# Fitting a nanobody to a charged helical surface

Charged side chains are well served by water, and a binder that covers them must offer something in return. That was the problem on this tautomerase-like protein from Natrialbaceae, where a mostly helical site mixed glutamates, aspartates and arginines with nonpolar side chains.

The target sequence: MPLLQFDTTLSLSPDQKEAFADRVTAIYTEEMATTAGHVAVTIREHESAALHLGRAVEGPLCFLDAEIRRGRPFERKRAFALETMAFVGDRFDVPDENMKVVFTEHRGESMMGVDRVGGEWDGSGGGDGANGGE

The starting binder, a nanobody (VHH) of 117 residues: DVQLVESGGGVVQPGGSLRLSCVASGYTSRFDVMGWYRQAPGKEREKVAHIFRSGIAFYADSAKGRFTISRDESKNTVYLQMNSLRPEDTAAYYCRAIDYRNDKDYWGQGTLVTVSS

Computed backbone of the complex, before any changes:
């Protein structure tokens, strides 16, 4: 049930946005051990004056607020964050210094689609409860 | 053209060790991520470990404490040192290398590891 919210000064074509969302979804499903069906990606583009990071160097900025259900081990979150930043940084020339990832974790029941309410990720939901936890 | 060439697989007794190598011959750029996956008969392919150019590495729970991934940037080579091998480690082991800049995602042909008495 994640909502992956990107804020960036990149200017991407429609095809680049599709490739961005596809790759981010693939990284998320692999590293977070879940399926793609409820992975949402937003890409919000801004003029350069609208985004700031104190340590930033010259170049584009890209921030991710990953709204996820709570309970995943740190190692999965760290791997997802690092691989996402490697993708964005190298594919679109965003300096490492200009990227930030933050996880915002929710109780499972605070995340829902029309078809279901989220459940808790309990670690044994590794067949990954998101898939098979009904 | 890039080819990922794995070596180091073979037959070993439980408790033994093997060292897998994977060379990305013919590649002139760099890989952001290199890793090892495995597929046992009748099972889905699973990640064993992966490593970034920085040297930061991640391991599946089944590999932690027993396996070590490392890479040699000068040779575009990734290694998997496998210690304390168990019969359940029997699988085809595949190398993967990803270059996000050039949108390249390469897989090796695999090397077989068999752990049996």
């Amino acid at each position: 049930m994640p909502l992956l919210q990107f804020d960036t000064t990149l200017s991407l074509s429609p095809d680049q946005k599709e490739a961005f969302a596809d790759r981010v979804t693939a990284i998320y499903t692999e590293e977070m051990a879940t399926t793609a069906g409820h992975v949402a990606v937003t890409i919000r583009e801004h003029e350069s004056a609208a985004l700031h990071l104190g340590r930033a160097v010259e170049g584009p900025l890209c921030f991710l607020d990953a709204e996820i259900r709570r309970g995943r081990p740190f190692e999965r979150k760290r791997a997802f964050a690092l691989e996402t930043m490697a993708f964005v940084g190298d594919r679109f020339d965003v300096p490492d210094e200009n990227m930030k990832v933050v996880f915002t974790e929710h109780r499972g029941e605070s995340m829902m689609g029309v078809d279901r309410v989220g459940g808790e990720w309990d670690g044994s939901g590794g067949g990954d409860g998101a898939n098979g936890g009904e | 053209d890039v080819q990922l060439v794995e070596s180091g697989g073979g037959v070993v007794q439980p408790g033994g060790s093997l060292r897998l190598s994977c060379v990305a011959s013919g590649y002139t750029s760099r890989f952001d991520v290199m890793g090892w996956y495995r597929q046992a008969p009748g099972k889905e392919r699973e990640k064993v470990a992966h490593i970034f150019r920085s040297g930061i590495a991640f391991y599946a729970d089944s590999a932690k404490g027993r396996f070590t991934i490392s890479r040699d940037e000068s040779k575009n080579t990734v290694y998997l040192q496998m210690n304390s091998l168990r019969p359940e480690d029997t699988a085809a082991y595949y190398c993967r290398a990803i270059d996000y800049r050039n949108d390249k995602d390469y897989w090796g042909q695999g090397t077989l590891v068999t752990v049996s008495s």

Residues are numbered sequentially along each chain, not by an antibody convention. All structures and binding outcomes were computed rather than measured. Each variant carried one replacement and was compared with the current lead, initially the starting design.

## p.Tyr100Met

The binder's Tyr100, in CDR3, lay against target Arg23, Glu83, Ala86 and Phe87 and hydrogen-bonded to Glu83. The p.Tyr100Met variant's predicted affinity decreased sharply, and no reliable complex emerged. Methionine has neither a ring nor a hydroxyl, and either loss may have mattered.

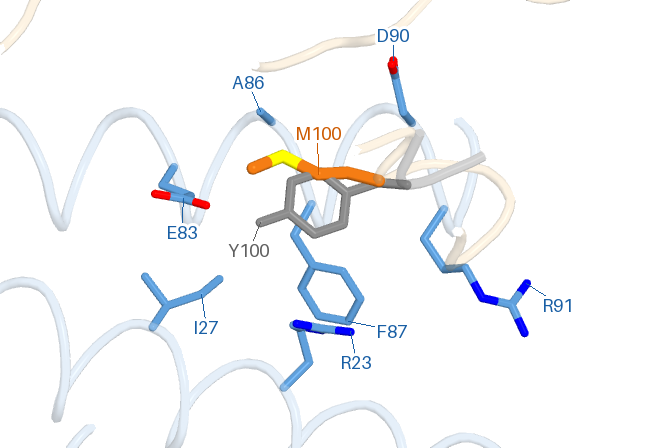
The p.Tyr100Met replacement laid onto the earlier pose near target Arg23, Glu83 and Phe87, with the old side chain gray, the new one orange and target residues blue. Each close-up shows one of several predicted models, with close polar atoms joined by dashes; the text counts only contacts that most of the models share.

## p.Ile98Phe

Ile98, also in CDR3, only grazed target Glu83. Introducing p.Ile98Phe brought a steep decline in predicted binding. The variant could not be placed with confidence. So light a contact explains little, though the larger ring may have disturbed the loop.

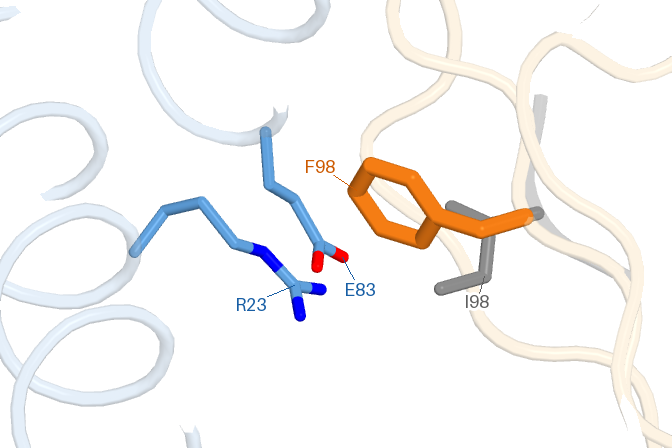
The p.Ile98Phe replacement laid onto the earlier pose, with target Arg23 and Glu83.

## p.Asp105Arg

The binder's Asp105, in CDR3, formed a salt bridge with target Arg23. Once p.Asp105Arg was made, the modelled interaction was severely undermined, leaving no dependable pose. Reversing the charge presumably turned attraction into repulsion, especially with the binder's Arg96 already near Arg23.

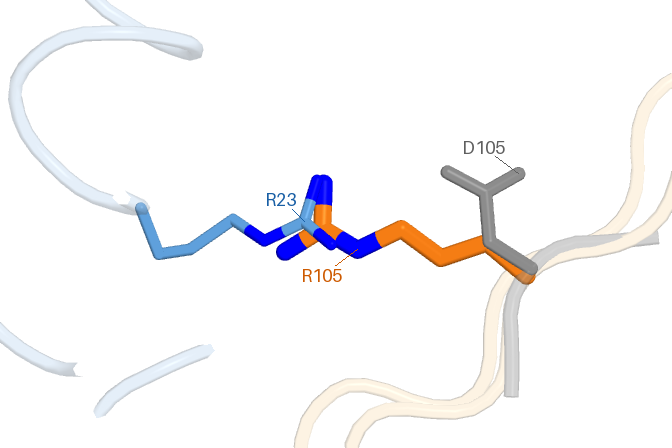
The p.Asp105Arg replacement laid onto the earlier pose, with target Arg23.

## p.Tyr100Trp

This replacement put a larger aromatic group where Tyr100 met target Arg23, Glu83, Ala86 and Phe87. Predicted binding after p.Tyr100Trp was greatly reduced, and the binder's position was uncertain. Aromatic character alone seemed insufficient: the indole may have been too bulky, or unable to reproduce the hydrogen bond to Glu83.

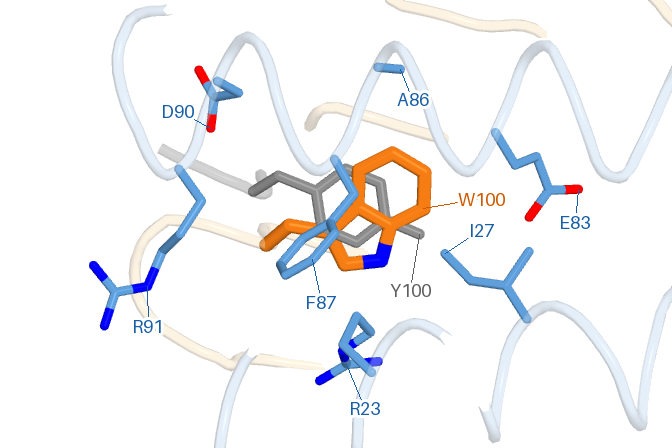
The p.Tyr100Trp replacement, with target Arg23, Glu83, Ala86 and Phe87.

## p.Ile56Asp

In CDR2, Ile56 rested on target Leu82. The p.Ile56Asp change seemed to hurt predicted binding badly. Yet the aspartate still touched Leu82 and added a salt bridge to target Arg78. These contacts did not account for the loss, and the starting design remained the lead.

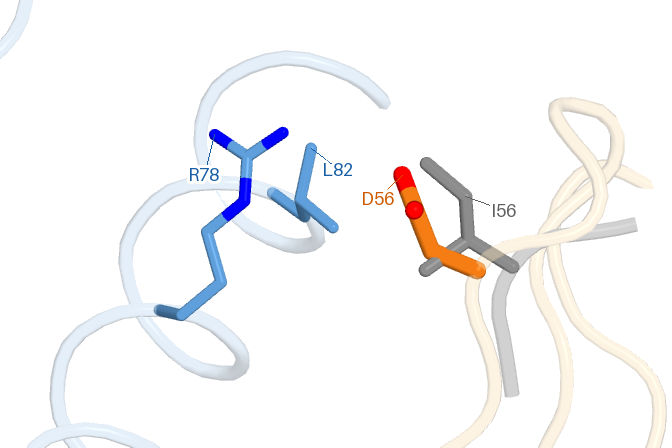
The p.Ile56Asp replacement, with target Arg78 and Leu82.

## p.Asp103Pro

Asp103, in CDR3, made only faint contact with target Arg23 and Arg91. The p.Asp103Pro variant's computed engagement with the target faded drastically, and no trustworthy pose was found. Proline restricts the backbone and lacks an amide hydrogen, so it may have distorted the loop.

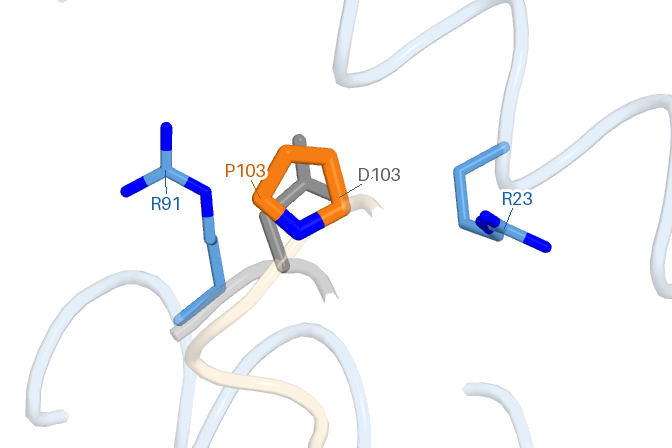
The p.Asp103Pro replacement laid onto the earlier pose, with target Arg23 and Arg91.

## p.His50Gln

His50, in CDR2, brushed target Glu31, Ala79 and Glu83. The p.His50Gln variant's predicted affinity decreased. Glutamine kept the same light contacts, but the binder's Phe58 shifted from target Arg78 and Leu82 toward Glu75. The effect may therefore have been indirect, with histidine helping to position its neighbours.

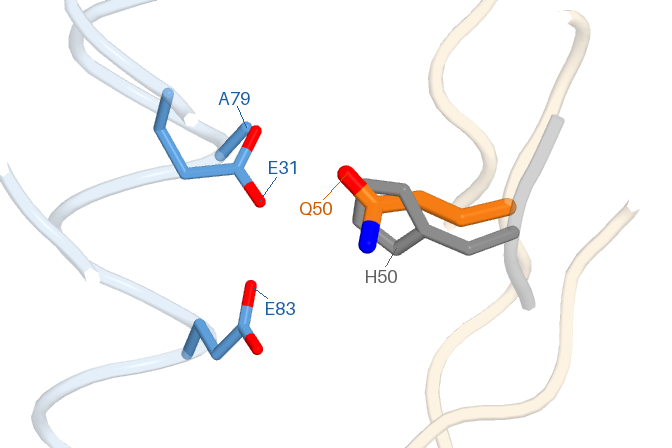
The p.His50Gln replacement, with target Glu31, Ala79 and Glu83.

## p.Phe52Leu

The CDR2 residue Phe52 pressed against target Leu82 and Glu83. Introducing p.Phe52Leu gave an improvement in predicted binding, and this variant became the current lead.

Leucine retained the contact with Leu82 but withdrew from Glu83. The binder's His50 gained a hydrogen bond to Glu83, while Tyr100 stopped packing against that residue but kept its own hydrogen bond. The smaller side chain plausibly preserved the nonpolar contact while leaving the carboxylate more room for polar partners.

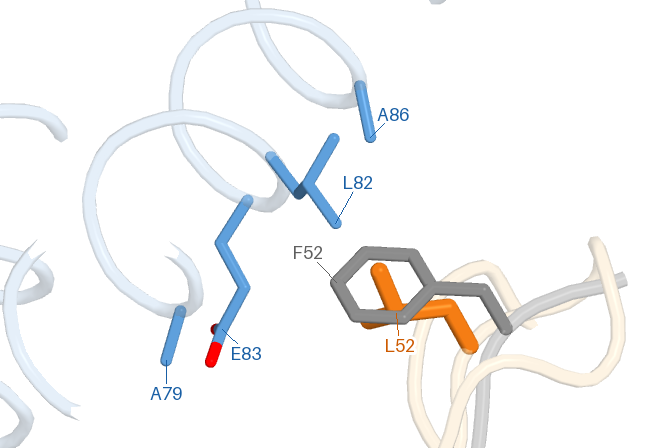
The p.Phe52Leu replacement, with target Ala79, Leu82, Glu83 and Ala86.

## p.Phe58Met

The binder's Phe58, in CDR2, spanned target Arg78, Ala79 and Leu82. Once p.Phe58Met was made, the predicted interaction was weakened. Methionine reached Ala79 and Leu82 but not Arg78. A flexible chain may have fitted this patch less well than the ring, with no new contact to compensate.

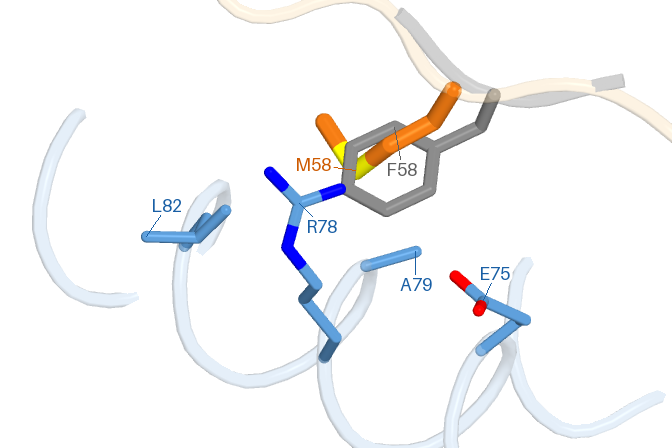
The p.Phe58Met replacement, with target Arg78, Ala79 and Leu82.

## p.Tyr100Ser

In the current lead, Tyr100 sat among target Arg23, Ile27, Ala86 and Phe87, still hydrogen-bonded to Glu83. Modelled binding after p.Tyr100Ser was much reduced, with no convincing placement of the binder. Serine has a hydroxyl, but was probably too short to reach Glu83 or fill the ring's space.

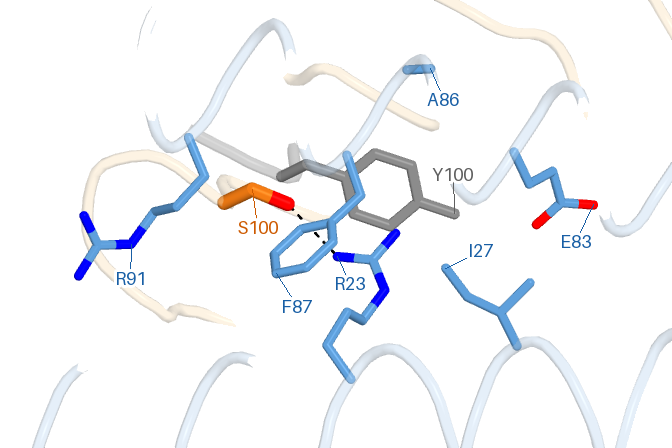
The p.Tyr100Ser replacement, with target Arg23, Ile27, Glu83 and Phe87.

## p.Tyr100His

Here a smaller, polar ring replaced the tyrosine that touched target Arg23 and bonded to Glu83. The p.Tyr100His change seemed to hurt predicted binding severely.

Histidine lay against target Ile27, Glu83, Ala86 and Phe87 and made a hydrogen bond to Arg91 involving the backbone. The binder's Arg96 also moved away from the like-charged Arg23. However, the Arg23 packing and the Glu83 hydrogen bond were gone. Taken together, the replacements at this position suggested a need for both tyrosine's shape and the reach of its hydroxyl.

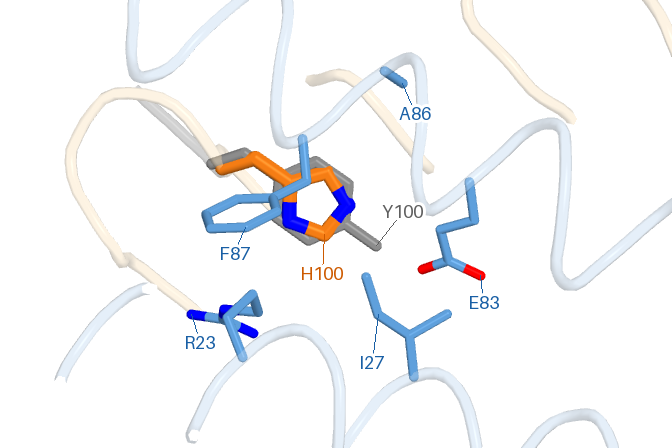
The p.Tyr100His replacement, with target Arg23, Ile27, Glu83 and Phe87.

## p.Asp103Asn

The binder's Asp103 by now formed a salt bridge with target Arg23. The p.Asp103Asn variant's predicted engagement remained about steady, and the lead kept aspartate. Asparagine hydrogen-bonded to Arg23 instead. The charge thus appeared dispensable, supporting the idea that proline's trouble lay in the backbone.

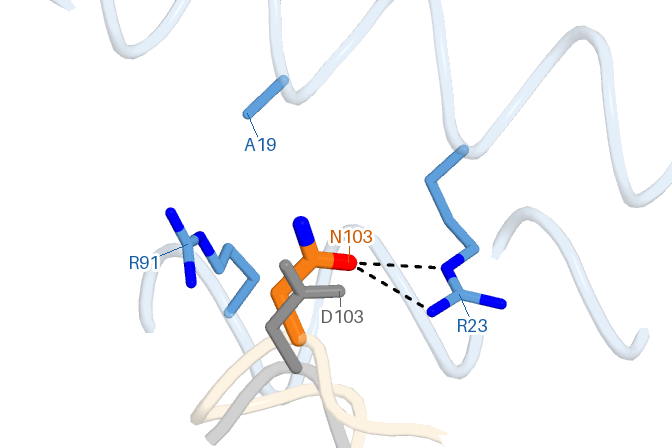
The p.Asp103Asn replacement, with target Ala19, Arg23 and Arg91.

## p.Asp32Ser

In CDR1, Asp32 lay against target Asp90, bringing like charges together. The p.Asp32Ser variant's predicted affinity increased, and it became the current lead, with Leu52 retained.

Serine hydrogen-bonded to Asp90, and the binder's Tyr100 packed against target Glu83 again. Meanwhile, the binder's Arg30 lost its salt bridge to Asp90, and His50 its hydrogen bond to Glu83. Exchanging a repulsive carboxylate for a small neutral donor apparently outweighed those losses.

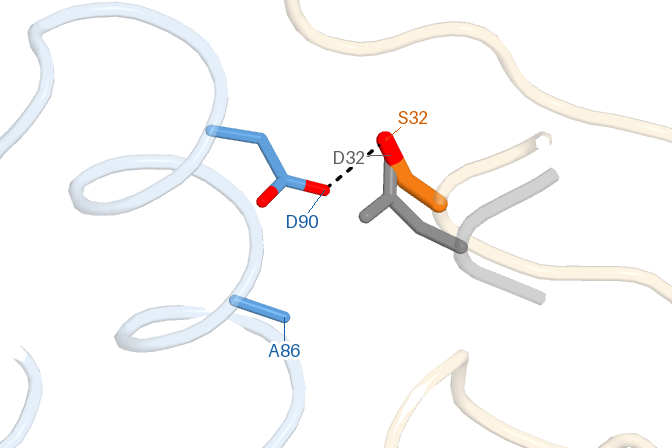
The p.Asp32Ser replacement, with target Ala86 and Asp90.

## p.His50Arg

The binder's His50 now only skimmed target Glu31 and Glu83. Introducing p.His50Arg produced a decline in predicted binding. Arginine formed salt bridges with both glutamates, but the framework residue Tyr37 lost its packing against target Glu30. As with glutamine, a neighbouring contact suffered, suggesting that the compact histidine suited this space better than a longer chain.

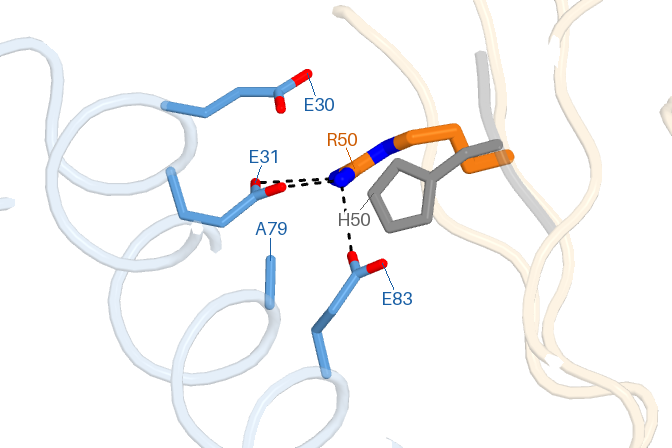
The p.His50Arg replacement, with target Glu30, Glu31 and Glu83.

## p.Phe58Leu

The binder's Phe58 still covered target Arg78, Ala79 and Leu82. Once p.Phe58Leu was made, the modelled interaction was preserved at roughly the lead's level, and phenylalanine stayed.

Leucine packed only against Ala79, while the binder's His50 regained its hydrogen bond to target Glu83. That bond may have offset the lost packing, a compensation methionine had not shown in the earlier lead. The ring was evidently not indispensable.

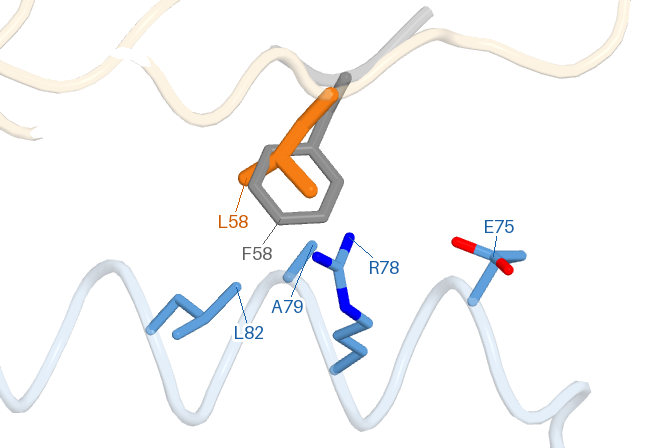
The p.Phe58Leu replacement, with target Arg78, Ala79 and Leu82.

## p.Val33Leu

Val33, in CDR1, leaned on target Glu83. Predicted binding after p.Val33Leu was essentially unchanged, and valine was kept. Leucine made the same contact, so the extra carbon seemed to find room but nothing useful to do.

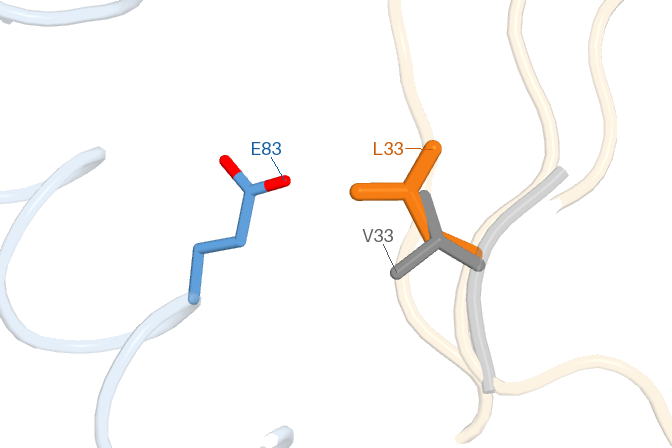
The p.Val33Leu replacement, with target Glu83.

## p.Ile56Asp with Ser32 and Leu52

Ile56, still resting on target Leu82, was again replaced by aspartate. This time p.Ile56Asp seemed to do little to predicted binding, and it was not adopted.

As before, aspartate touched Leu82 and formed a salt bridge with target Arg78. The same local contacts had now accompanied both a large loss and a neutral result, so they could not explain the difference. Tolerance perhaps depended on Ser32, Leu52 or both.

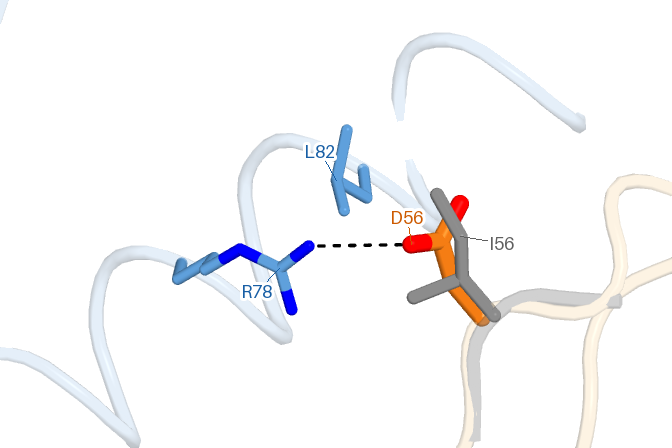
The p.Ile56Asp replacement, with target Arg78 and Leu82.

## The final design

The best design combined p.Phe52Leu and p.Asp32Ser. Its predicted binding was far better than that of the starting design, and its interface was modelled with confidence.

The final sequence: DVQLVESGGGVVQPGGSLRLSCVASGYTSRFSVMGWYRQAPGKEREKVAHILRSGIAFYADSAKGRFTISRDESKNTVYLQMNSLRPEDTAAYYCRAIDYRNDKDYWGQGTLVTVSS

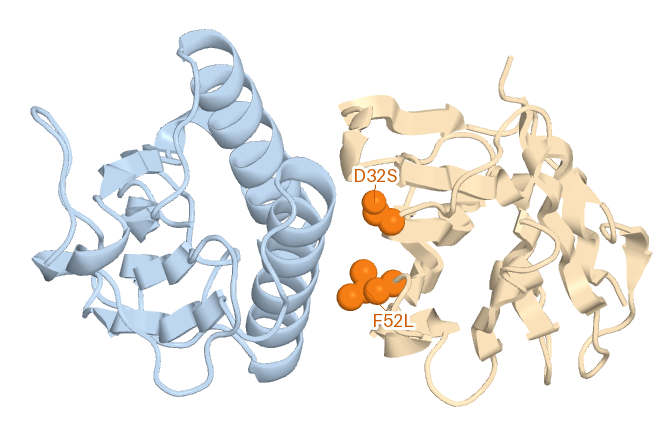
The whole final complex, with the target pale blue, the binder pale orange and the changed side chains as orange spheres.

## What this target wants from a binder

The predictions favored a CDR3 built around Tyr100, packed against target Arg23, Glu83 and Phe87 and hydrogen-bonded to Glu83. They also favored keeping Asp105 opposite target Arg23, Ile98 in the loop, and either aspartate or asparagine at binder position 103.

Target Leu82 was best served by nonpolar CDR2 side chains: leucine at 52, isoleucine at 56 and phenylalanine at 58, where leucine was also tolerated. Histidine was preferred at 50, and valine or leucine suited 33.

Beside target Asp90, the predictions favored a small neutral donor at binder position 32. In the final model, the binder's Arg53 also paired with Asp90, Arg101 with Asp93, Arg96 with Glu30, and Lys47 with Glu30 and Glu31, while Tyr37 hydrogen-bonded to Glu30. Those binder positions were never varied, so their individual worth remained untested.

The predictions argued against replacing Tyr100, placing like charges opposite target Arg23 or Asp90, and introducing phenylalanine at 98, proline at 103 or methionine at 58. They also discouraged adding salt bridges for their own sake: neither Arg50 nor Asp56 improved predicted binding, although both found oppositely charged partners.